The target is a bacterial alpha/beta hydrolase.

Target sequence: MRDPSFVVEDTAVAVDGRRLSVRRVTPSTVAPGAPTLVFLHEGLGSIGLWKDVPEALCRATGLPAVVYDRLGHGGSDPLRAWPRPVGYLEHEAEHVLPRVLDALGLDRIVLVGHSDGGSIALLYAALRPAGLLGAVTEAAHVFVEPVTLAGIRAARTAFLRGDLRAKLARWHGRNTEGVFWGWNATWLTAPFPGWCMTDRLPSIRCPLLVIQGEADEYGTIAQVEAIVVGVCGPVTPFMVPDCGHVPHHQARAPVLAAMADTVGRWTGTADARRAP

Starting binder sequence: MSEQYFRLHKKLFARQVEKLEKKIEKKNASPELKELFRELKEAVESEDVDTKEVKRLIREIREELAR

Predicted complex (target, then binder):
Amino acid sequence: MRDPSFVVEDTAVAVDGRRLSVRRVTPSTVAPGAPTLVFLHEGLGSIGLWKDVPEALCRATGLPAVVYDRLGHGGSDPLRAWPRPVGYLEHEAEHVLPRVLDALGLDRIVLVGHSDGGSIALLYAALRPAGLLGAVTEAAHVFVEPVTLAGIRAARTAFLRGDLRAKLARWHGRNTEGVFWGWNATWLTAPFPGWCMTDRLPSIRCPLLVIQGEADEYGTIAQVEAIVVGVCGPVTPFMVPDCGHVPHHQARAPVLAAMADTVGRWTGTADARRAP
Amino acid sequence: MSEQYFRLHKKLFARQVEKLEKKIEKKNASPELKELFRELKEAVESEDVDTKEVKRLIREIREELAR
């Protein structure tokens, strides 16, 4: 039988008394001691907005996965105020993520971070945590660019005058206003336009796969350059042609293949265990 | 696949060299900074690019520029 199935469970964890929604994806057969894929969504993201990508990557790697809604997103408790502090991405990486991992009993992981979630993955990797085997980032920011702010301003027009509010409401419900303004107002209000995490990059020693769309409307190749140049560990960059801010949807096949191949090498699940 | 990734590394290092050159030209650079930059250019242009050495040189130049 070559059709492995998996179980999807929705649960929650508490961090500082606030409920965060969690989805666990568990293949029916998991190798003993297998690491867990941990998915970190983008600034307007949620569990649901990944669509079937966590399941597809679980199937390709044989690894279990965890996906969670950060505070103010999806089914998690609402954000209390915006704009957020300038250090909110650092707070997510240094405080929230470790507590989510602890609550779920996860000690060996691979991070898969998109946009804000990519920044969080890199910030967490810079702490050199035990058990982090590597991180995949898509469209991560390590500093703010003029194109970043232009894209965020355009999103406000889409939210106020277009259909973006309605699209976000499908995934965020009561959190729709907070998720949008918690991102939009924060990035556009001083001091966030000067935010930069590049001084943390030399602390990163784990292997990275760094994915960026060539047509990303929020960031340029300068993000990839900063990561490749700045980190002390091994880095595989992947610039995706004809692709914008969401490579796992916009160039699904080559992106998922690169993720699965790379994660398999880091975790020993693809090639080396099947040879002699 | 690894050749594709190696070529992208080299392209990114060349972009960094261009950026550092502009910063050094704007600052009245010391002889030490000029020598570090010359070493960086040679390392990036080498057929056998040592990525660790290139990153080390970039870090040293950035530290010198920050003083």

All structures and binding outcomes here are predictions from modeled target-binder complexes, not measurements.

The first mutant, K55Q, is predicted to be harmless. Lys55, on the binder's third helix, hydrogen bonds to the backbone of the target's Val228 and Val231, and glutamine keeps those bonds. Backbone carbonyls accept neutral donors as well as charged ones, so the charge seems dispensable in this setting. With no gain, the starting design remains the parent sequence.

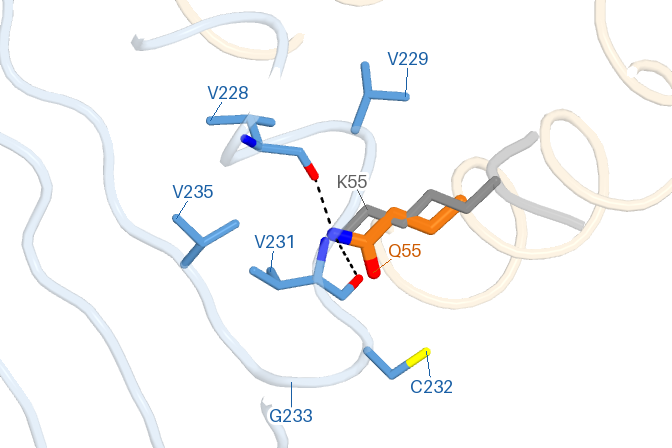
K55Q near target Val228 and Val231, with the old side chain in gray, the new one in orange and target residues in blue. In every panel, a dashed line is a polar contact in that particular model; the text follows the consensus of the predictions, so the two can differ.

K55R + I58A is predicted to be very harmful and is dropped. The model no longer places the binder with confidence, so there are no new contacts to read. Alanine probably gives up the packing of binder Ile58 against target Val229, and arginine may fit the backbone bonds of Lys55 poorly, but the two effects cannot be separated.

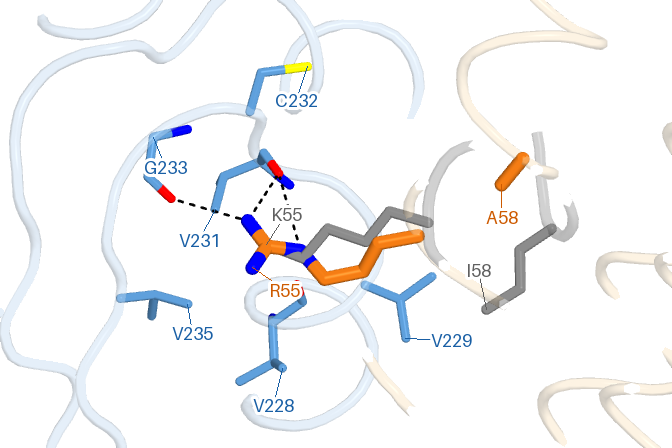
K55R + I58A with target Val228, Val229 and Val231.

Y5H + F13L, both in the binder's first helix, comes out as harmless in the prediction. Tyr5 lies against target Thr236 and Pro237, while histidine reaches only Thr236. Leucine at 13 covers target Val229 as phenylalanine does, suggesting that an aliphatic side chain can do that job. The parent sequence stays as it is.

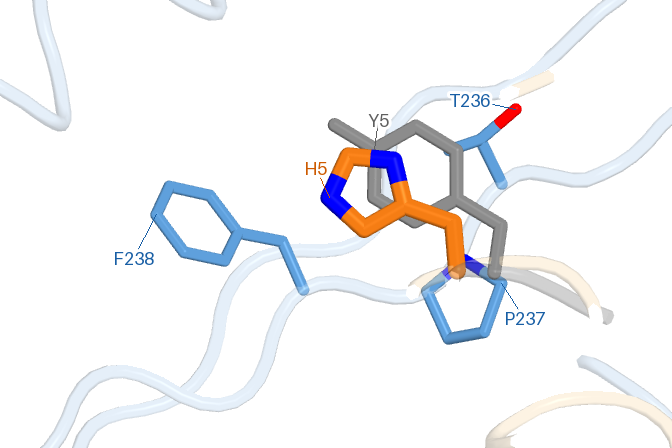
Y5H beside target Thr236 and Pro237.

For L12N + I58L the prediction is very harmful, and the pair is discarded. Binder Leu12 normally nestles among target Ile221, Glu225 and Val228, and Ile58 rests on Val229, but this mutant has no reliable binding pose. A polar amide on that largely greasy patch is a likely cause, although the change of shape at 58 could contribute.

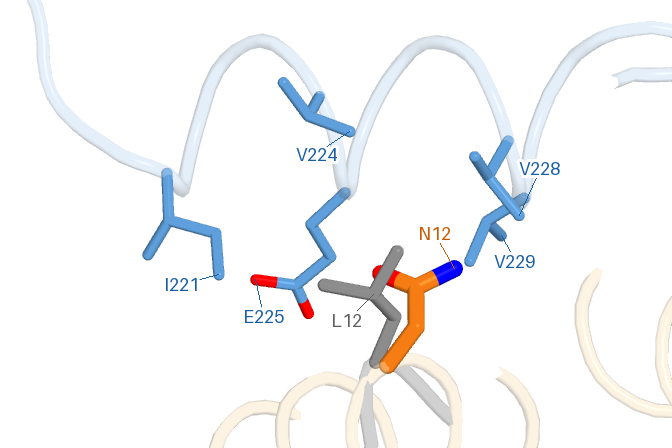
L12N, laid onto the parent's pose, with target Ile221, Glu225 and Val228.

R15Q + R59Q is predicted to be very harmful, so both arginines stay. Binder Arg15 forms a salt bridge with target Glu225, whereas Arg59 only grazes target Cys232. The mutant's placement is uncertain. Losing the salt bridge is a plausible explanation, but neither substitution is isolated here.

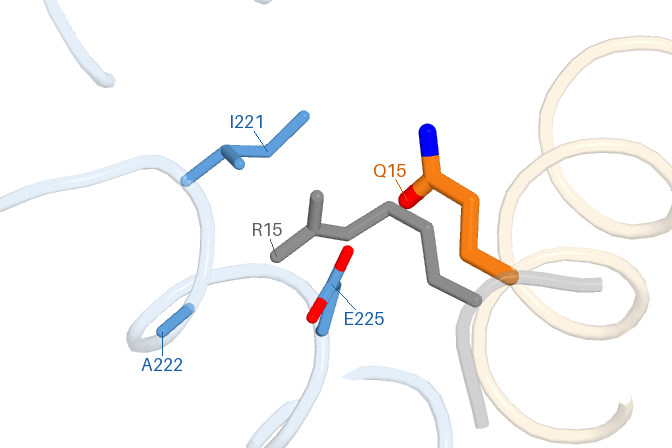
R15Q near target Ile221 and Glu225.

Y5Q is predicted to be helpful and becomes the parent sequence. Glutamine keeps the tyrosine's contact with target Thr236 and gives up the one with Pro237, so added packing does not explain the gain. A flexible polar side chain may simply suit this stretch of target strand better than a bulky ring.

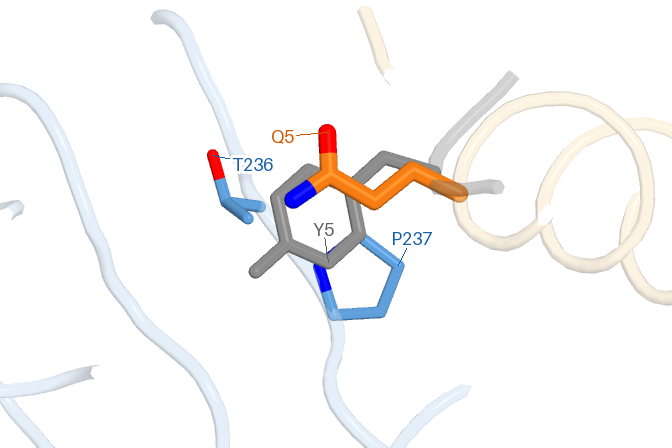
Y5Q alongside target Thr236 and Pro237.

Q16R, made on that new parent, is also predicted to be helpful and is carried forward. Binder Gln16 has a backbone hydrogen bond with target Glu225 and touches Val229. Arginine lies against both residues and forms a salt bridge with Glu225, so it likely gains by supplying a long nonpolar stem and a complementary charge together. Elsewhere, binder Gln5 now hydrogen bonds to the backbone of target Pro237, Leu12 reaches Pro237 too, and Arg15 meets Ile221.

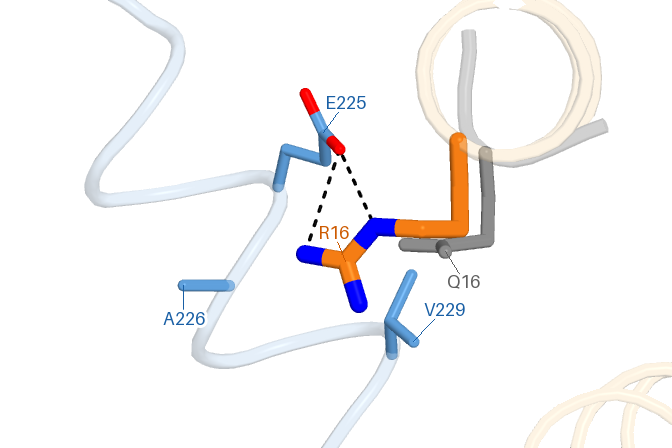
Q16R with target Glu225 and Val229.

The model predicts K19E to be harmful, and it is not kept. Binder Lys19 forms a salt bridge with target Glu225, and glutamate replaces that with a negative charge close to the same carboxylate. Lost attraction and added repulsion probably both count.

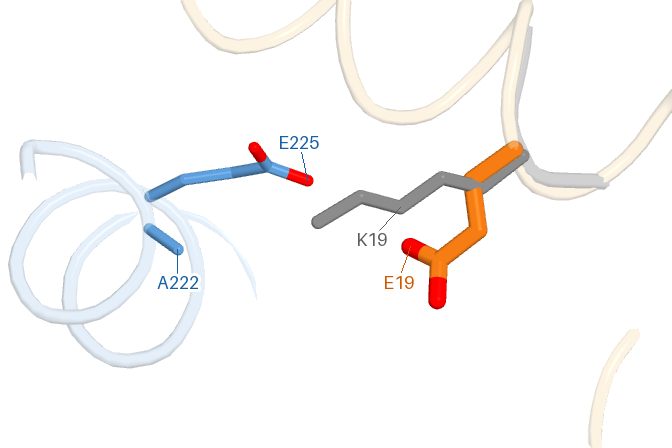
K19E near target Ala222 and Glu225.

Q5F is predicted to be very harmful, so glutamine stays. Phenylalanine still touches target Thr236, but its side chain cannot make the hydrogen bond to the Pro237 backbone. Tyrosine, histidine and glutamine all carry a polar group, which suggests that a purely hydrophobic ring is a poor match here.

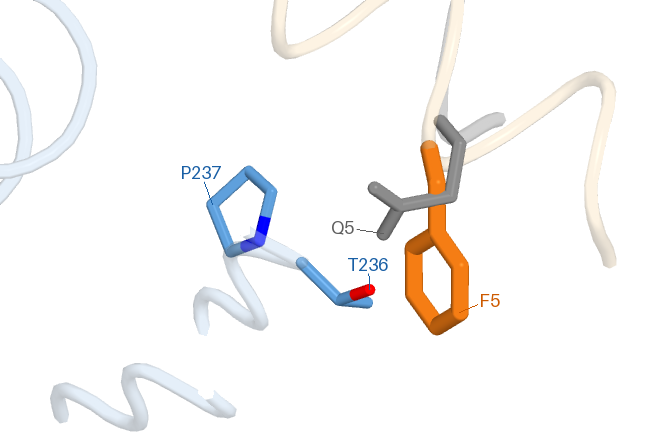
Q5F beside target Thr236 and Pro237.

The prediction for L40A + K55Q is very harmful, and the mutant is set aside. The binder shifts on the target. Gln55 bonds to the backbone of target Val235 instead of Val228 and Val231, binder Gln5 moves from Thr236 and Pro237 to Phe238 and Met239, and Leu8 leaves Pro237.

Position 40, in the binder's second helix, has no consistent target contact as either residue. Since K55Q alone is harmless in the starting design, L40A may be loosening the binder's own helical packing. The parent sequence has changed since then, however, so this is only an inference.

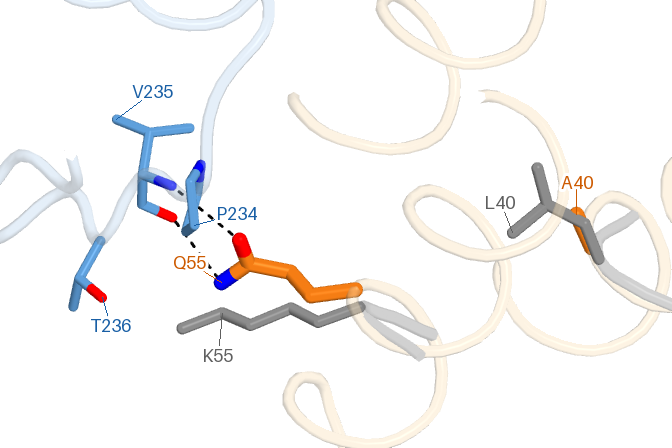
L40A + K55Q, with the old binder laid onto the new pose, near target Pro234, Val235 and Thr236.

R59L is predicted to be harmful and is left out. Binder Arg59 just brushes target Cys232, and leucine makes no lasting contact, a difference too small to explain the result. It does caution against blaming the earlier R15Q + R59Q outcome entirely on position 15.

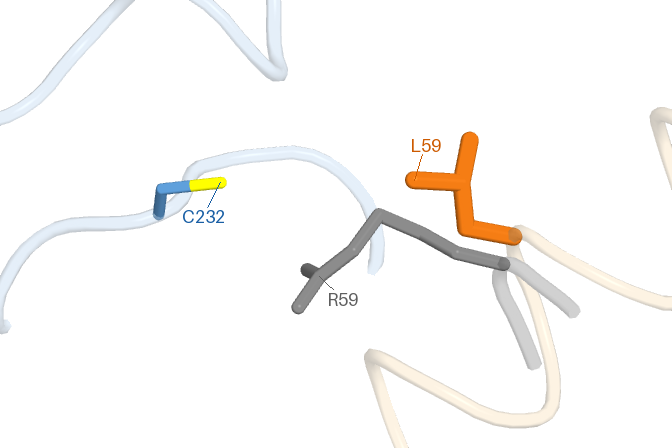
R59L near target Cys232.

R16W ranks as very harmful in the prediction, leaving arginine in place. Tryptophan still packs against target Val229 but loses both the packing and the salt bridge with Glu225. Binder His9 and Phe13 pick up contacts with target Val235 and Val228, while Gln5 loses its hydrogen bond and Arg15 leaves Ile221. Hydrophobic bulk apparently cannot replace a side chain that engages the glutamate.

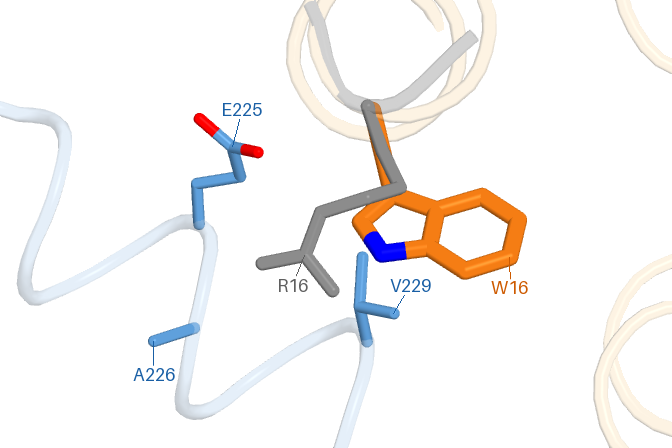
R16W with target Glu225 and Val229.

H9S is predicted to be harmful and is not adopted. Binder His9 hydrogen bonds to the backbone of target Val235 and rests on Pro237, whereas serine hardly reaches the proline. Binder Leu12 gains target Val224, but the Gln5 hydrogen bond and the Arg15 contact with Ile221 disappear. Serine is probably too short to fill this space.

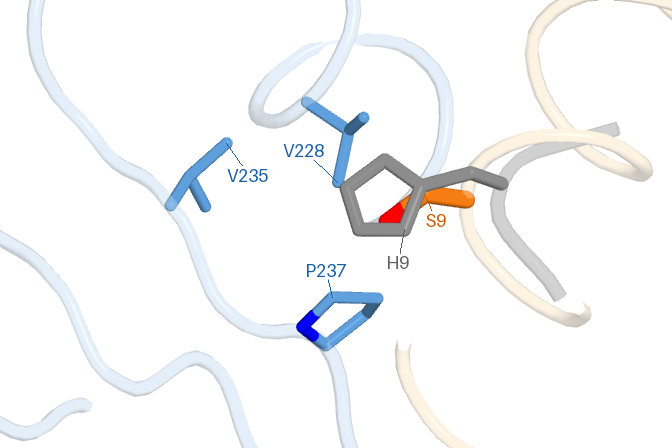
H9S with target Val228, Val235 and Pro237.

L12V is predicted to be very harmful, so the parent sequence keeps its leucine. Valine still meets target Ile221, Glu225 and Val228 but falls short of Pro237, and binder Gln5 loses its bond to that residue. Leucine seems to have the length to span the target's helix and neighboring strand. Valine's lower helix propensity may add to the cost.

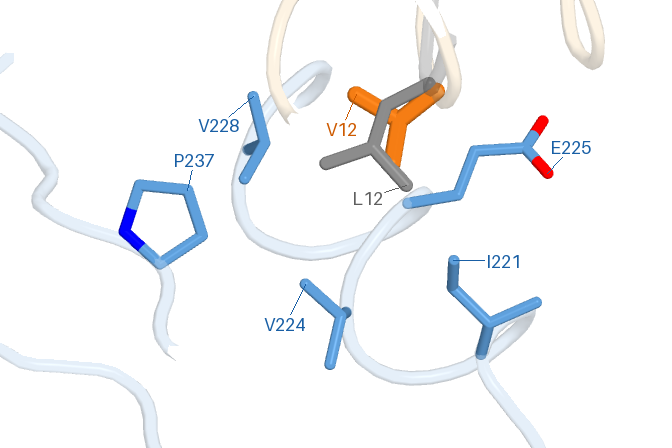
L12V among target Ile221, Glu225, Val228 and Pro237.

H9F + V49L is predicted to be helpful, and both substitutions are kept. Phenylalanine trades the histidine's backbone hydrogen bond for packing against target Val228 and Val235, while staying on Pro237. Binder Leu12 adds target Val224, and Gln5 lets go of Thr236. Position 49 is in a binder loop with no stable target contact before or after. Better filling of the hydrophobic patch by Phe9 is the likelier explanation and agrees with the serine result, but neither substitution is tested alone.

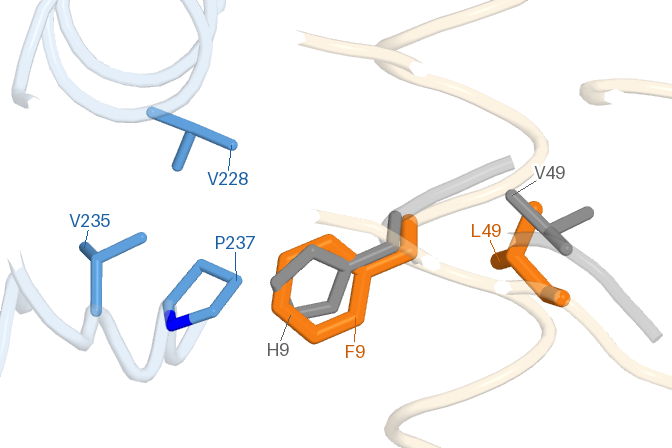
H9F from the H9F + V49L mutant, with target Val228, Val235 and Pro237.

The best design overall is therefore Y5Q + H9F + Q16R + V49L. It is predicted to bind far better than the starting design, and its interface is modeled with confidence.

Final binder sequence: MSEQQFRLFKKLFARRVEKLEKKIEKKNASPELKELFRELKEAVESEDLDTKEVKRLIREIREELAR

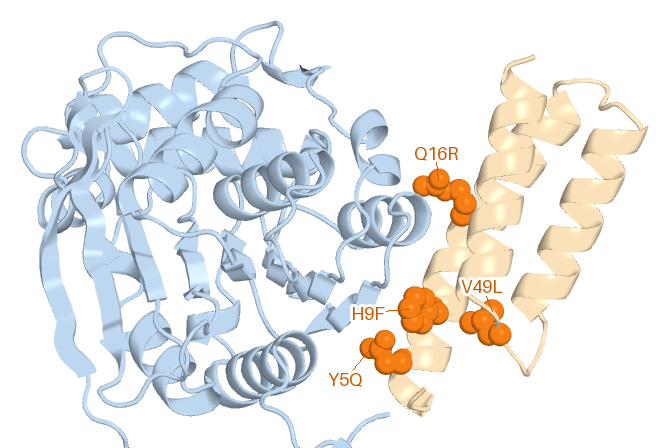
The whole final complex, with the target in pale blue, the binder in pale orange and side chains that differ from the start as orange spheres.

The predictions favor a binder whose first helix covers the hydrophobic surface between the target's Ile221 to Val229 helix and its Val235 to Met239 strand. That calls for leucine at binder position 12 and a large side chain at 9, with phenylalanine in the best design. Leu8 lies on target Pro237 and Met239, while binder Phe13 and Ile58 cover target Val229. Leucine appears tolerable at 13, though it is only tried in a pair.

Around target Glu225, the predictions favor positive charge from binder Arg16 and Lys19, and probably Arg15. At the margins they favor hydrogen bond donors for the target backbone: glutamine at binder position 5 for Pro237, and lysine at 55 for Val228 and Val231, where glutamine also works in the starting design.

The changes to avoid, by these predictions, are shortening the side chain at 9 or 12, placing an acid near target Glu225, and putting phenylalanine at 5 or tryptophan at 16. Binder Arg59, and possibly Leu40, also seem worth preserving despite making little or no contact with the target.